The target was the nitrogen regulatory protein P-II of Candidatus Manganitrophaceae bacterium, and the binder a 125-residue nanobody, numbered sequentially along its chain.

Target sequence: MMKCLTLIVAASAKRDLADRLRTIEVVEGFTILSCEGHRSETQHDAFLSVRDRVVGYVPRVRVDVILEDEEVKVVIKALKKSFFTDDEDRTRIGIWFVSDIQAFGEI

Starting nanobody: QVQLVETGGGLVQAGGSLRLSCAASGREFRYYARAWFRQAPGTEREFVALITYRGRTYYADSVKGRFVISRDNDKNMAYLQMNSLKSEDTAIYYCGASLVILLPDGSPEILEQYWGQGTQVTVSS

Computed backbone of the complex, before any changes:
Amino acid sequence: MMKCLTLIVAASAKRDLADRLRTIEVVEGFTILSCEGHRSETQHDAFLSVRDRVVGYVPRVRVDVILEDEEVKVVIKALKKSFFTDDEDRTRIGIWFVSDIQAFGEI
Amino acid sequence: QVQLVETGGGLVQAGGSLRLSCAASGREFRYYARAWFRQAPGTEREFVALITYRGRTYYADSVKGRFVISRDNDKNMAYLQMNSLKSEDTAIYYCGASLVILLPDGSPEILEQYWGQGTQVTVSS
């Protein structure tokens, strides 16, 4: 059945992620949305981390990839092996998650 | 775990033909490319052919025009038809399952590789 793989990464990684997705044969296409990531912040939390304020302010992109269920693991593994993971110098470049698609069709 | 089993090796005269088969277990590797590599005594294992899940094919220069790779995704099988065999084709042939990406120039990059036990092909003159 169809699934949606969603990746949310820093906007600076947009080109590299898009280029990598184009190398994966099962990926028929993907959609990129520009967005902002925000962290919950209170006045007492404002003095704890400049990094938290910067992360909450940094522009992000959301990338949605529509896949068949069996394709999801292949795409994730290919991304892990080929997208900034071969020397472990990347920390927390973003998140990904998979959602169920109840119905799917083309217009 | 992927298990890959080669069959069809044997002794054949130069100029002859041989067809290798490779059965894979594990449905998760349906989307992996299938490949053949070979190793002659005293040499390193060398690439022979690869076919992506959508059917794109790649061949080493030494076998182009003589070998044909194919696959049957429903049966989880890969095949190597070897024609016009030469003595230098003598080697152990290994079936592989390869996680690949396709670079902009169309060439495959192998990210992960699984191997079978190998089957001997011997070409006599």
């Amino acid at each position: 059945m169809m699934k949606c793989l969603t990746l949310i990464v820093a906007a600076s990684a947009k080109r590299d992620l898009a280029d990598r997705l184009r190398t994966i044969e099962v990926v028929e296409g993907f959609t990129i949305l520009s967005c902002e990531g925000h962290r919950s912040e209170t006045q007492h939390d404002a003095f704890l981390s400049v990094r938290d304020r910067v992360v909450g302010y940094v522009p992000r992109v959301r990338v949605d990839v529509i896949l068949e269920d069996e394709e999801v693991k292949v795409v994730i593994k290919a991304l892990k092996k080929s997208f900034f993971t071969d020397d472990e110098d990347r920390t927390r470049i973003g998140i990904w998650f998979v959602s169920d698609i109840q119905a799917f069709g083309e217009i | 775990q992927v298990q890959l089993v080669e069959t069809g090796g044997g002794l054949v005269q130069a100029g002859g033909s041989l067809r290798l088969s490779c059965a894979a277990s594990g449905r998760e590797f349906r989307y992996y490319a299938r490949a053949w590599f070979r190793q002659a005594p005293g040499t390193e294992r060398e690439f022979v052919a690869l076919i992506t899940y959508r059917g794109r094919t790649y061949y080493a220069d030494s076998v182009k025009g003589r070998f044909v790779i194919s696959r049957d995704n429903d049966k989880n099988m890969a095949y190597l038809q070897m024609n016009s065999l030469k003595s230098e084709d003598t080697a152990i042939y290994y079936c592989g399952a390869s996680l690949v990406i396709l670079l902009p120039d169309g060439s495959p990059e192998i990210l992960e590789q699984y191997w079978g036990q190998g089957t001997q092909v011997t070409v006599s003159s």

The site comprised a helix carrying Arg20 and Thr23, the following loop with Ile24, Glu25, Val26 and Glu28, and a helical surface running from Glu70 to Ser82. All structures and binding outcomes here were computer predictions, not measurements. Each mutant was compared with the template, the best design so far, initially the starting nanobody.

## Mutant 1

Tyr53 to Gln in CDR2, with Leu102 to Pro in CDR3, was predicted to make binding far weaker. No reliable complex emerged. Tyr53 had rested on target Val26, while Leu102 had touched target Glu25 and hydrogen-bonded to Thr23, backbone to backbone. Gln removed an aromatic ring and Pro a backbone NH, so either could have been responsible.

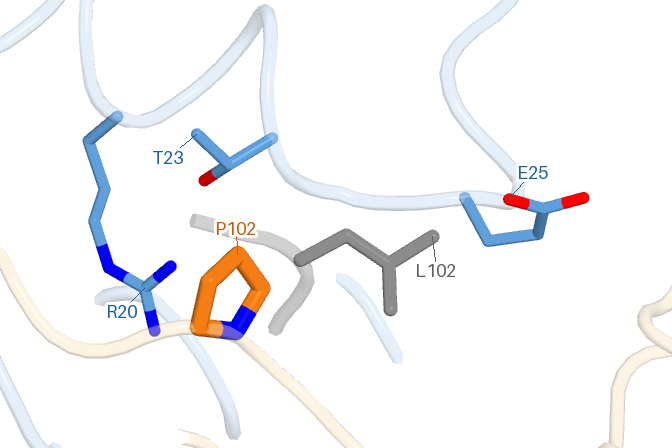
Leu102 to Pro near target Arg20, Thr23 and Glu25, with the old side chain gray, the new one orange and target residues blue. In every panel, a dashed line is a polar contact in that particular model; the text follows the consensus of the predictions, so the two can differ.

## Mutant 2

Ile101 to Leu in CDR3 was computed to stabilize binding, and this mutant became the template. Both side chains lay against target Thr23, so the contacts did not explain the gain. Leu branches farther from the backbone and may have fitted more comfortably.

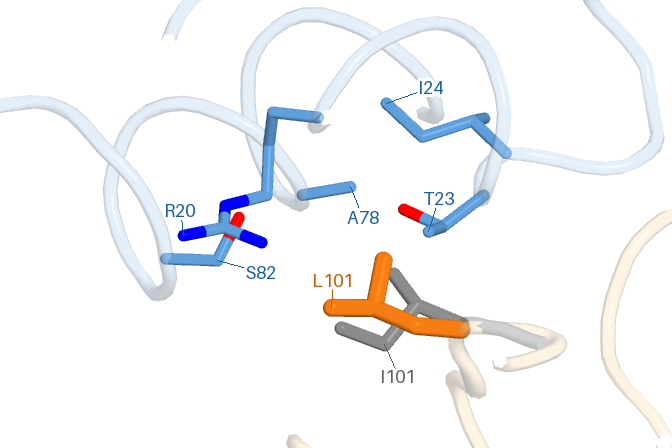
Ile101 to Leu beside target Arg20, Thr23, Ile24, Ala78 and Ser82.

## Mutant 3

Leu101 to His sharply reduced predicted binding and was discarded. With no credible placement of the nanobody, the inference was that a rigid, polar ring poorly replaced Leu against target Thr23.

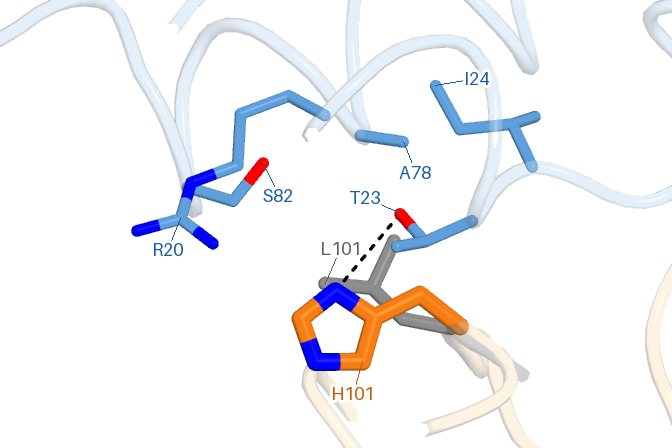
Leu101 to His beside target Arg20, Thr23, Ile24, Ala78 and Ser82.

## Mutant 4

Arg54 to Lys in CDR2 neither helped nor hurt modelled binding, so the template stayed. Like Arg, Lys packed against target Glu25, hydrogen-bonded with it through backbone atoms and formed a salt bridge with Glu28. Either long, positive side chain seemed to suit this acidic loop.

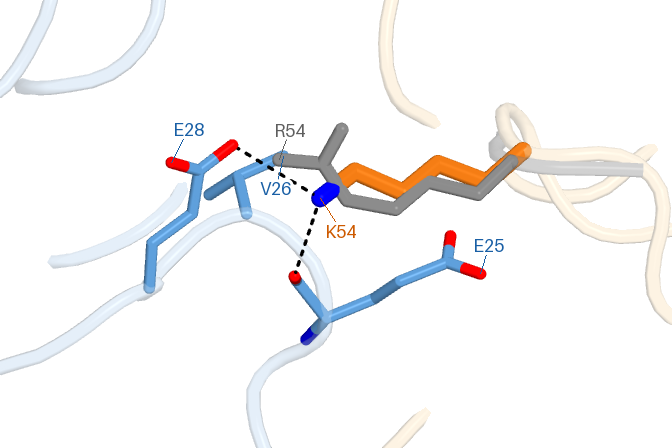
Arg54 to Lys with target Glu25, Val26 and Glu28.

## Mutant 5

With Thr52 to Arg in CDR2 and Leu101 to Ile, the nanobody ended up a far weaker predicted binder, with no dependable pose. Ile101 merely restored the starting residue, which pointed to Arg52. Thr52 had hydrogen-bonded to target Glu25, and Arg was probably too large for that space despite its complementary charge.

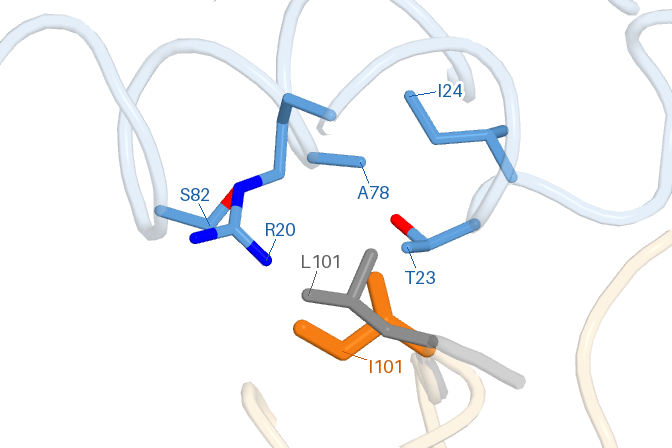
Leu101 to Ile beside target Arg20, Thr23, Ile24, Ala78 and Ser82.

## Mutant 6

Arg54 to Gln, with Glu112 to Pro in CDR3, was predicted to weaken binding greatly. The complex could not be modelled with confidence. The mutations removed the charges behind the salt bridges from Arg54 to target Glu28 and from Glu112 to target Lys77, and Glu112 had also leaned on Lys81. Pro may have distorted CDR3 too, but the effects could not be separated.

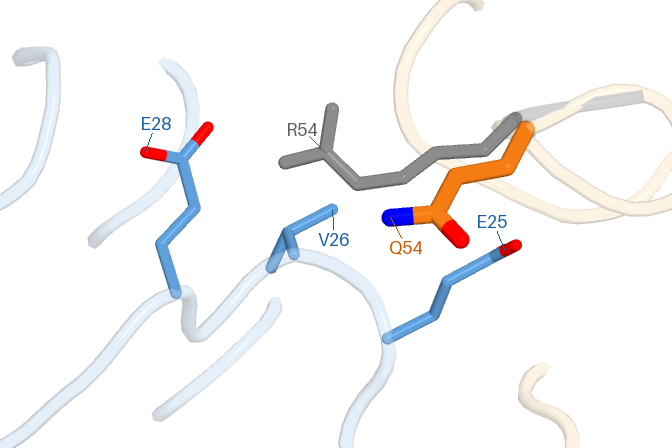
Arg54 to Gln with target Glu25, Val26 and Glu28.

## Mutant 7

Leu101 to Tyr was strongly destabilizing for computed binding, and Leu stayed. As with His, no convincing pose appeared, suggesting that the space beside target Thr23 did not accommodate a ring.

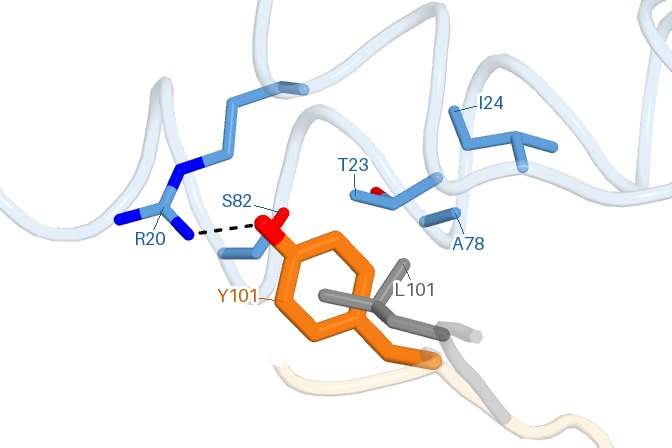
Leu101 to Tyr beside target Arg20, Thr23, Ile24, Ala78 and Ser82.

## Mutant 8

Arg56 to Ile in CDR2, with Leu102 to Ile, improved predicted binding, and both were carried into a new template. Arg56 had made no lasting contact, whereas Ile56 grazed target Glu25. Ile102 kept the backbone bond to target Thr23 and the packing against Glu25.

The binder's Thr52 and Tyr53 now also packed against Glu25, although Arg54 no longer showed its salt bridge to Glu28. A closer fit around Glu25 may have explained the gain, but neither mutation was tested alone.

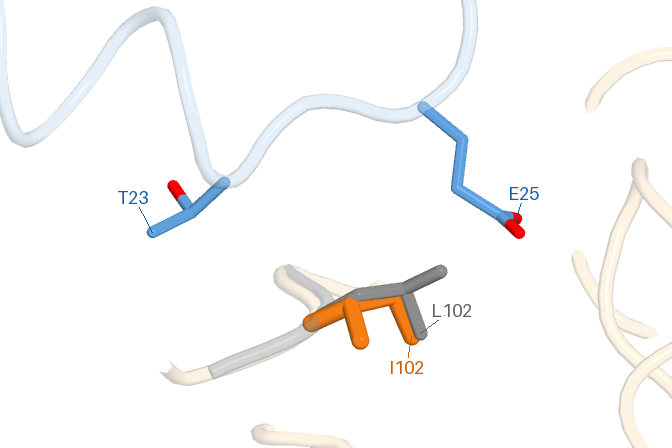
Leu102 to Ile with target Thr23 and Glu25.

## Mutant 9

Arg54 to Lys, on the new template, made no real difference to modelled binding and was not kept. Lys retained the contacts with target Glu25 and regained the Glu28 salt bridge, while the binder's Thr52, Tyr53 and Ile102 stopped packing against Glu25. These changes may have offset each other.

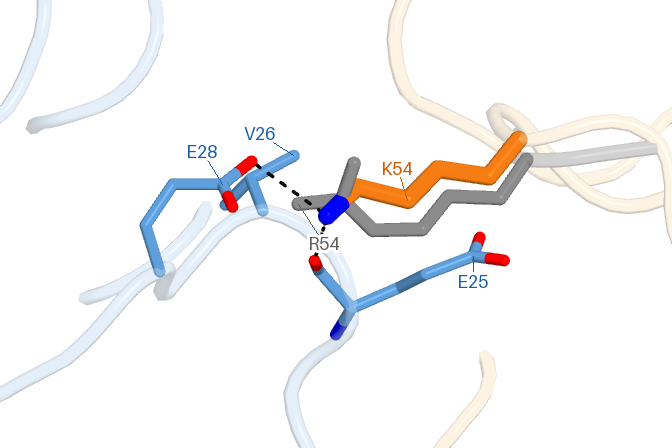
Arg54 to Lys with target Glu25, Val26 and Glu28.

## Mutant 10

With Phe29 to Tyr in CDR1, the nanobody was expected to bind much like the template, which stayed. Neither ring engaged the target steadily, so the added hydroxyl had no partner there. Elsewhere, Leu101 reached target Arg20 and Tyr53 lost its packing against target Glu25.

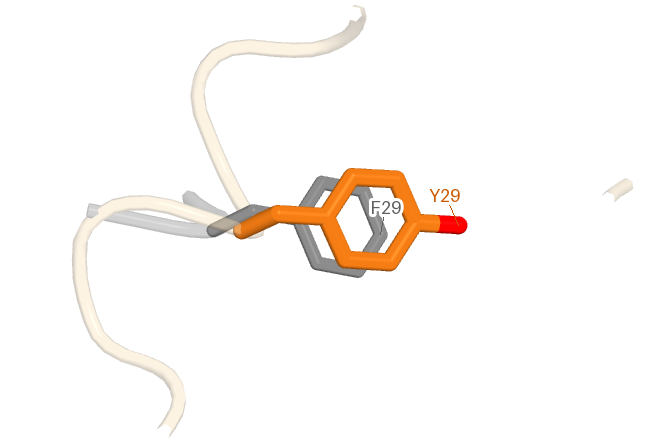
Phe29 to Tyr, with no target residue near enough to draw.

## Mutant 11

Leu99 to Lys and Tyr114 to Phe, both in CDR3, were predicted to make binding much weaker. No trustworthy pose was found. Leu99 had lain against target Lys77 and Ala78, whereas Tyr114 had only brushed Lys77. A positive charge in a nonpolar contact beside a target lysine was the likelier problem, though it was not isolated.

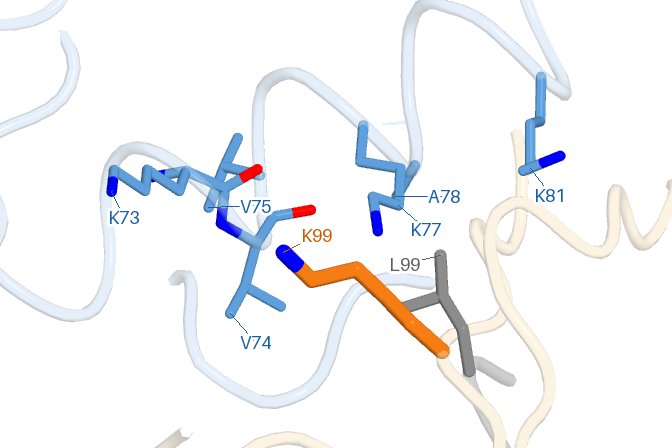
Leu99 to Lys, laid onto the earlier design's pose, with target Lys73, Val74, Val75, Lys77, Ala78 and Lys81.

## Mutant 12

Leu101 to Val destabilized predicted binding and was dropped. Val still touched target Thr23, but the salt bridge from binder Arg30 to target Glu70 disappeared, as did the packing of Thr52 and Tyr53 against target Glu25. The shorter side chain, branched near the backbone like Ile, may have shifted how the whole nanobody sat.

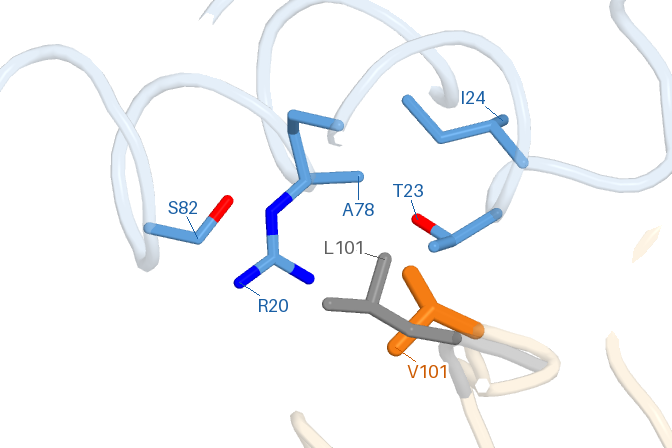
Leu101 to Val beside target Arg20, Thr23, Ile24, Ala78 and Ser82.

## Mutant 13

Thr52 to Ser, with Ser98 to Ala in CDR3, did essentially nothing to computed binding, and the template stood. Ser52 kept the hydrogen bond to target Glu25 but, lacking the methyl group, no longer packed against it. Position 98 had no steady target contact either way, and binder Glu112 gained a salt bridge to target Lys81.

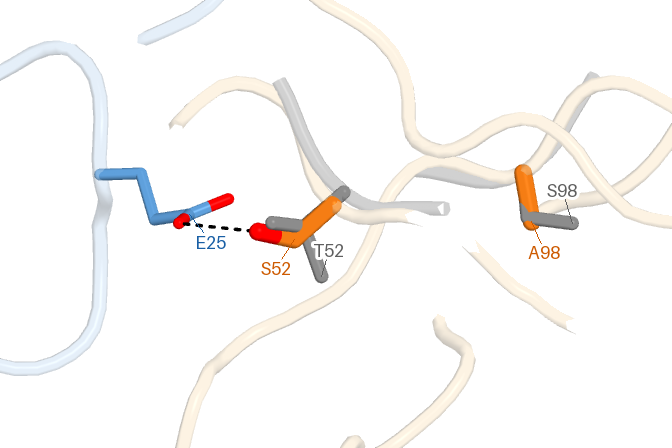
Thr52 to Ser and Ser98 to Ala, with target Glu25.

## Mutant 14

Thr52 to Ser alone neither helped nor hurt predicted binding, so Thr stayed. Again the hydrogen bond to target Glu25 survived without the packing, suggesting that the methyl group was dispensable. By comparison with the previous mutant, Ala98 had also made little difference.

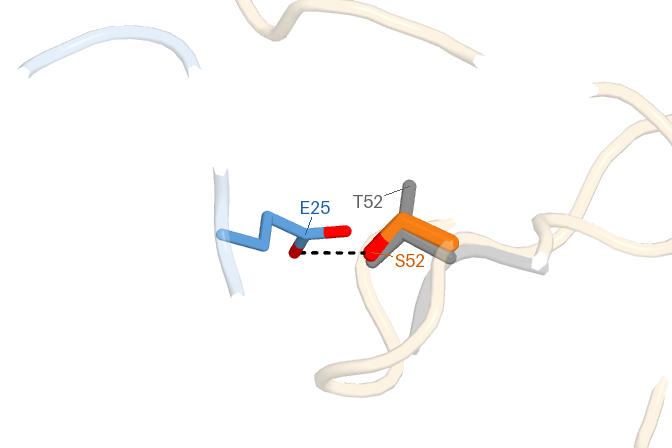
Thr52 to Ser with target Glu25.

## Mutant 15

With Thr52 to Leu and Leu99 to Val, the nanobody became a far weaker predicted binder and found no reliable pose. Leu52 added bulk and could not supply the side-chain hydrogen bond to target Glu25, while Val99 had less reach toward target Lys77 and Ala78. Either could have caused the loss.

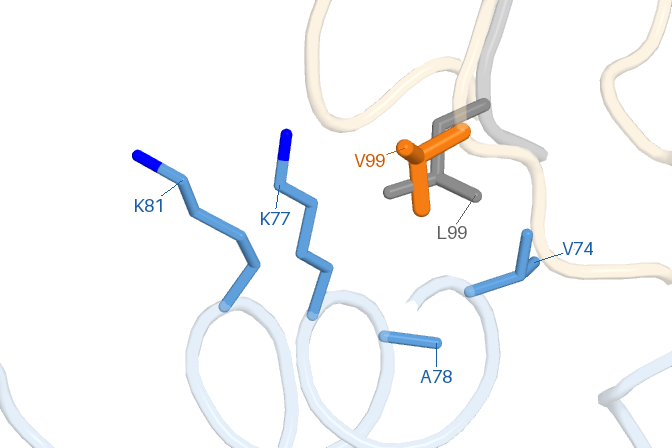
Leu99 to Val with target Val74, Lys77, Ala78 and Lys81.

## Mutant 16

Arg54 to Lys, with Ile110 to Val in CDR3, was predicted to leave binding about the same, and neither was adopted. Lys54 again held target Glu25 and paired with Glu28, while Thr52 and Tyr53 lost their packing against Glu25. Neither residue at position 110 touched the target consistently.

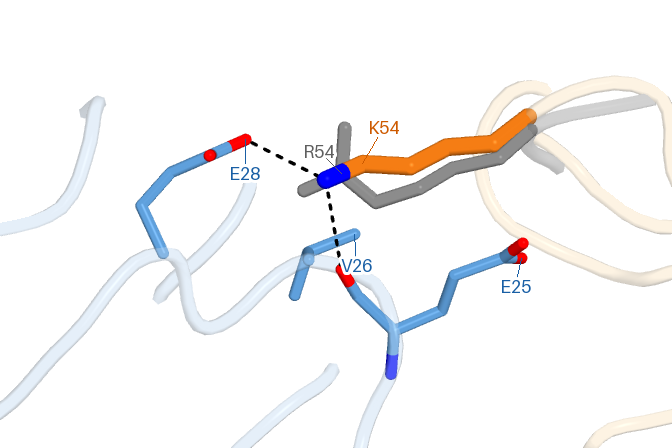
Arg54 to Lys with target Glu25, Val26 and Glu28.

## Mutant 17

Arg54 to Lys, with Gln113 to Met in CDR3, was neutral for modelled binding and left the template unchanged. Position 113 stayed out of steady contact. Lys54 formed a salt bridge to target Glu28 and Glu112 one to target Lys81, but Arg30 lost target Glu70 and Thr52 stopped packing against target Glu25.

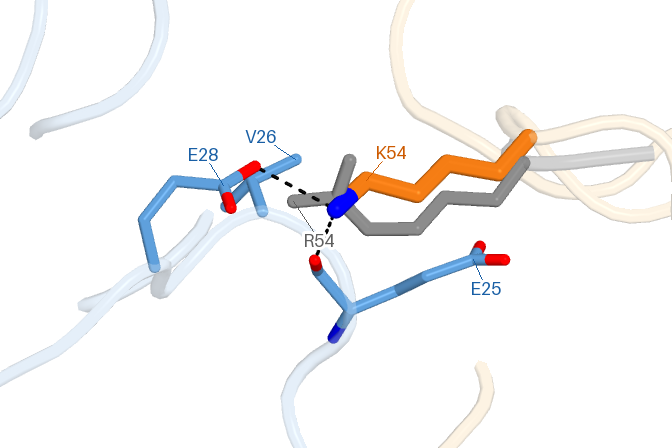
Arg54 to Lys with target Glu25, Val26 and Glu28.

## What the predictions favored

The best design was mutant 8, carrying Ile101 to Leu, Arg56 to Ile and Leu102 to Ile. Its predicted binding was far better than at the start, though confidence in the interface was only moderate.

Final nanobody: QVQLVETGGGLVQAGGSLRLSCAASGREFRYYARAWFRQAPGTEREFVALITYRGITYYADSVKGRFVISRDNDKNMAYLQMNSLKSEDTAIYYCGASLVLILPDGSPEILEQYWGQGTQVTVSS

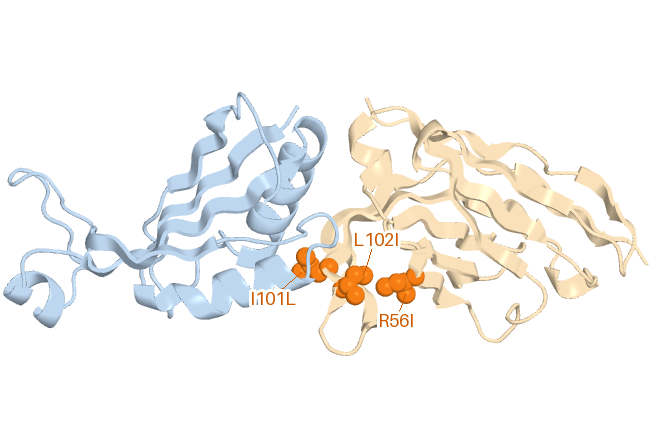
The whole final complex, with the target pale blue, the binder pale orange and side chains differing from the start as orange spheres.

At target Thr23, the predictions favored Leu at binder position 101 over Ile or Val, and far over His or Tyr. Next to it, Leu or Ile at 102 maintained a backbone hydrogen bond. Around target Glu25, they favored a small hydroxyl side chain at 52 and accepted Arg or Lys at 54, with Tyr53 covering Val26. Ile56 and Ile102 were favored as a pair. Regaining the Glu28 salt bridge brought no net predicted benefit.

On the target's helical surface, the favored design placed Leu99 and Leu111 against Ala78 and the neighboring lysines, with Tyr32 and Glu112 bonding to Lys77. Tyr31 lay over target Val26, Glu70, Glu71 and Val74, and Arg27 and Arg30 paired with Glu70. Of these binder positions, only 99 and 112 were varied.

The predictions argued against rings at 101 and bulk at 52. They also cautioned against Pro at 102 or 112, Gln at 53 or 54, and Lys or Val at 99, although each of these was seen only alongside another mutation.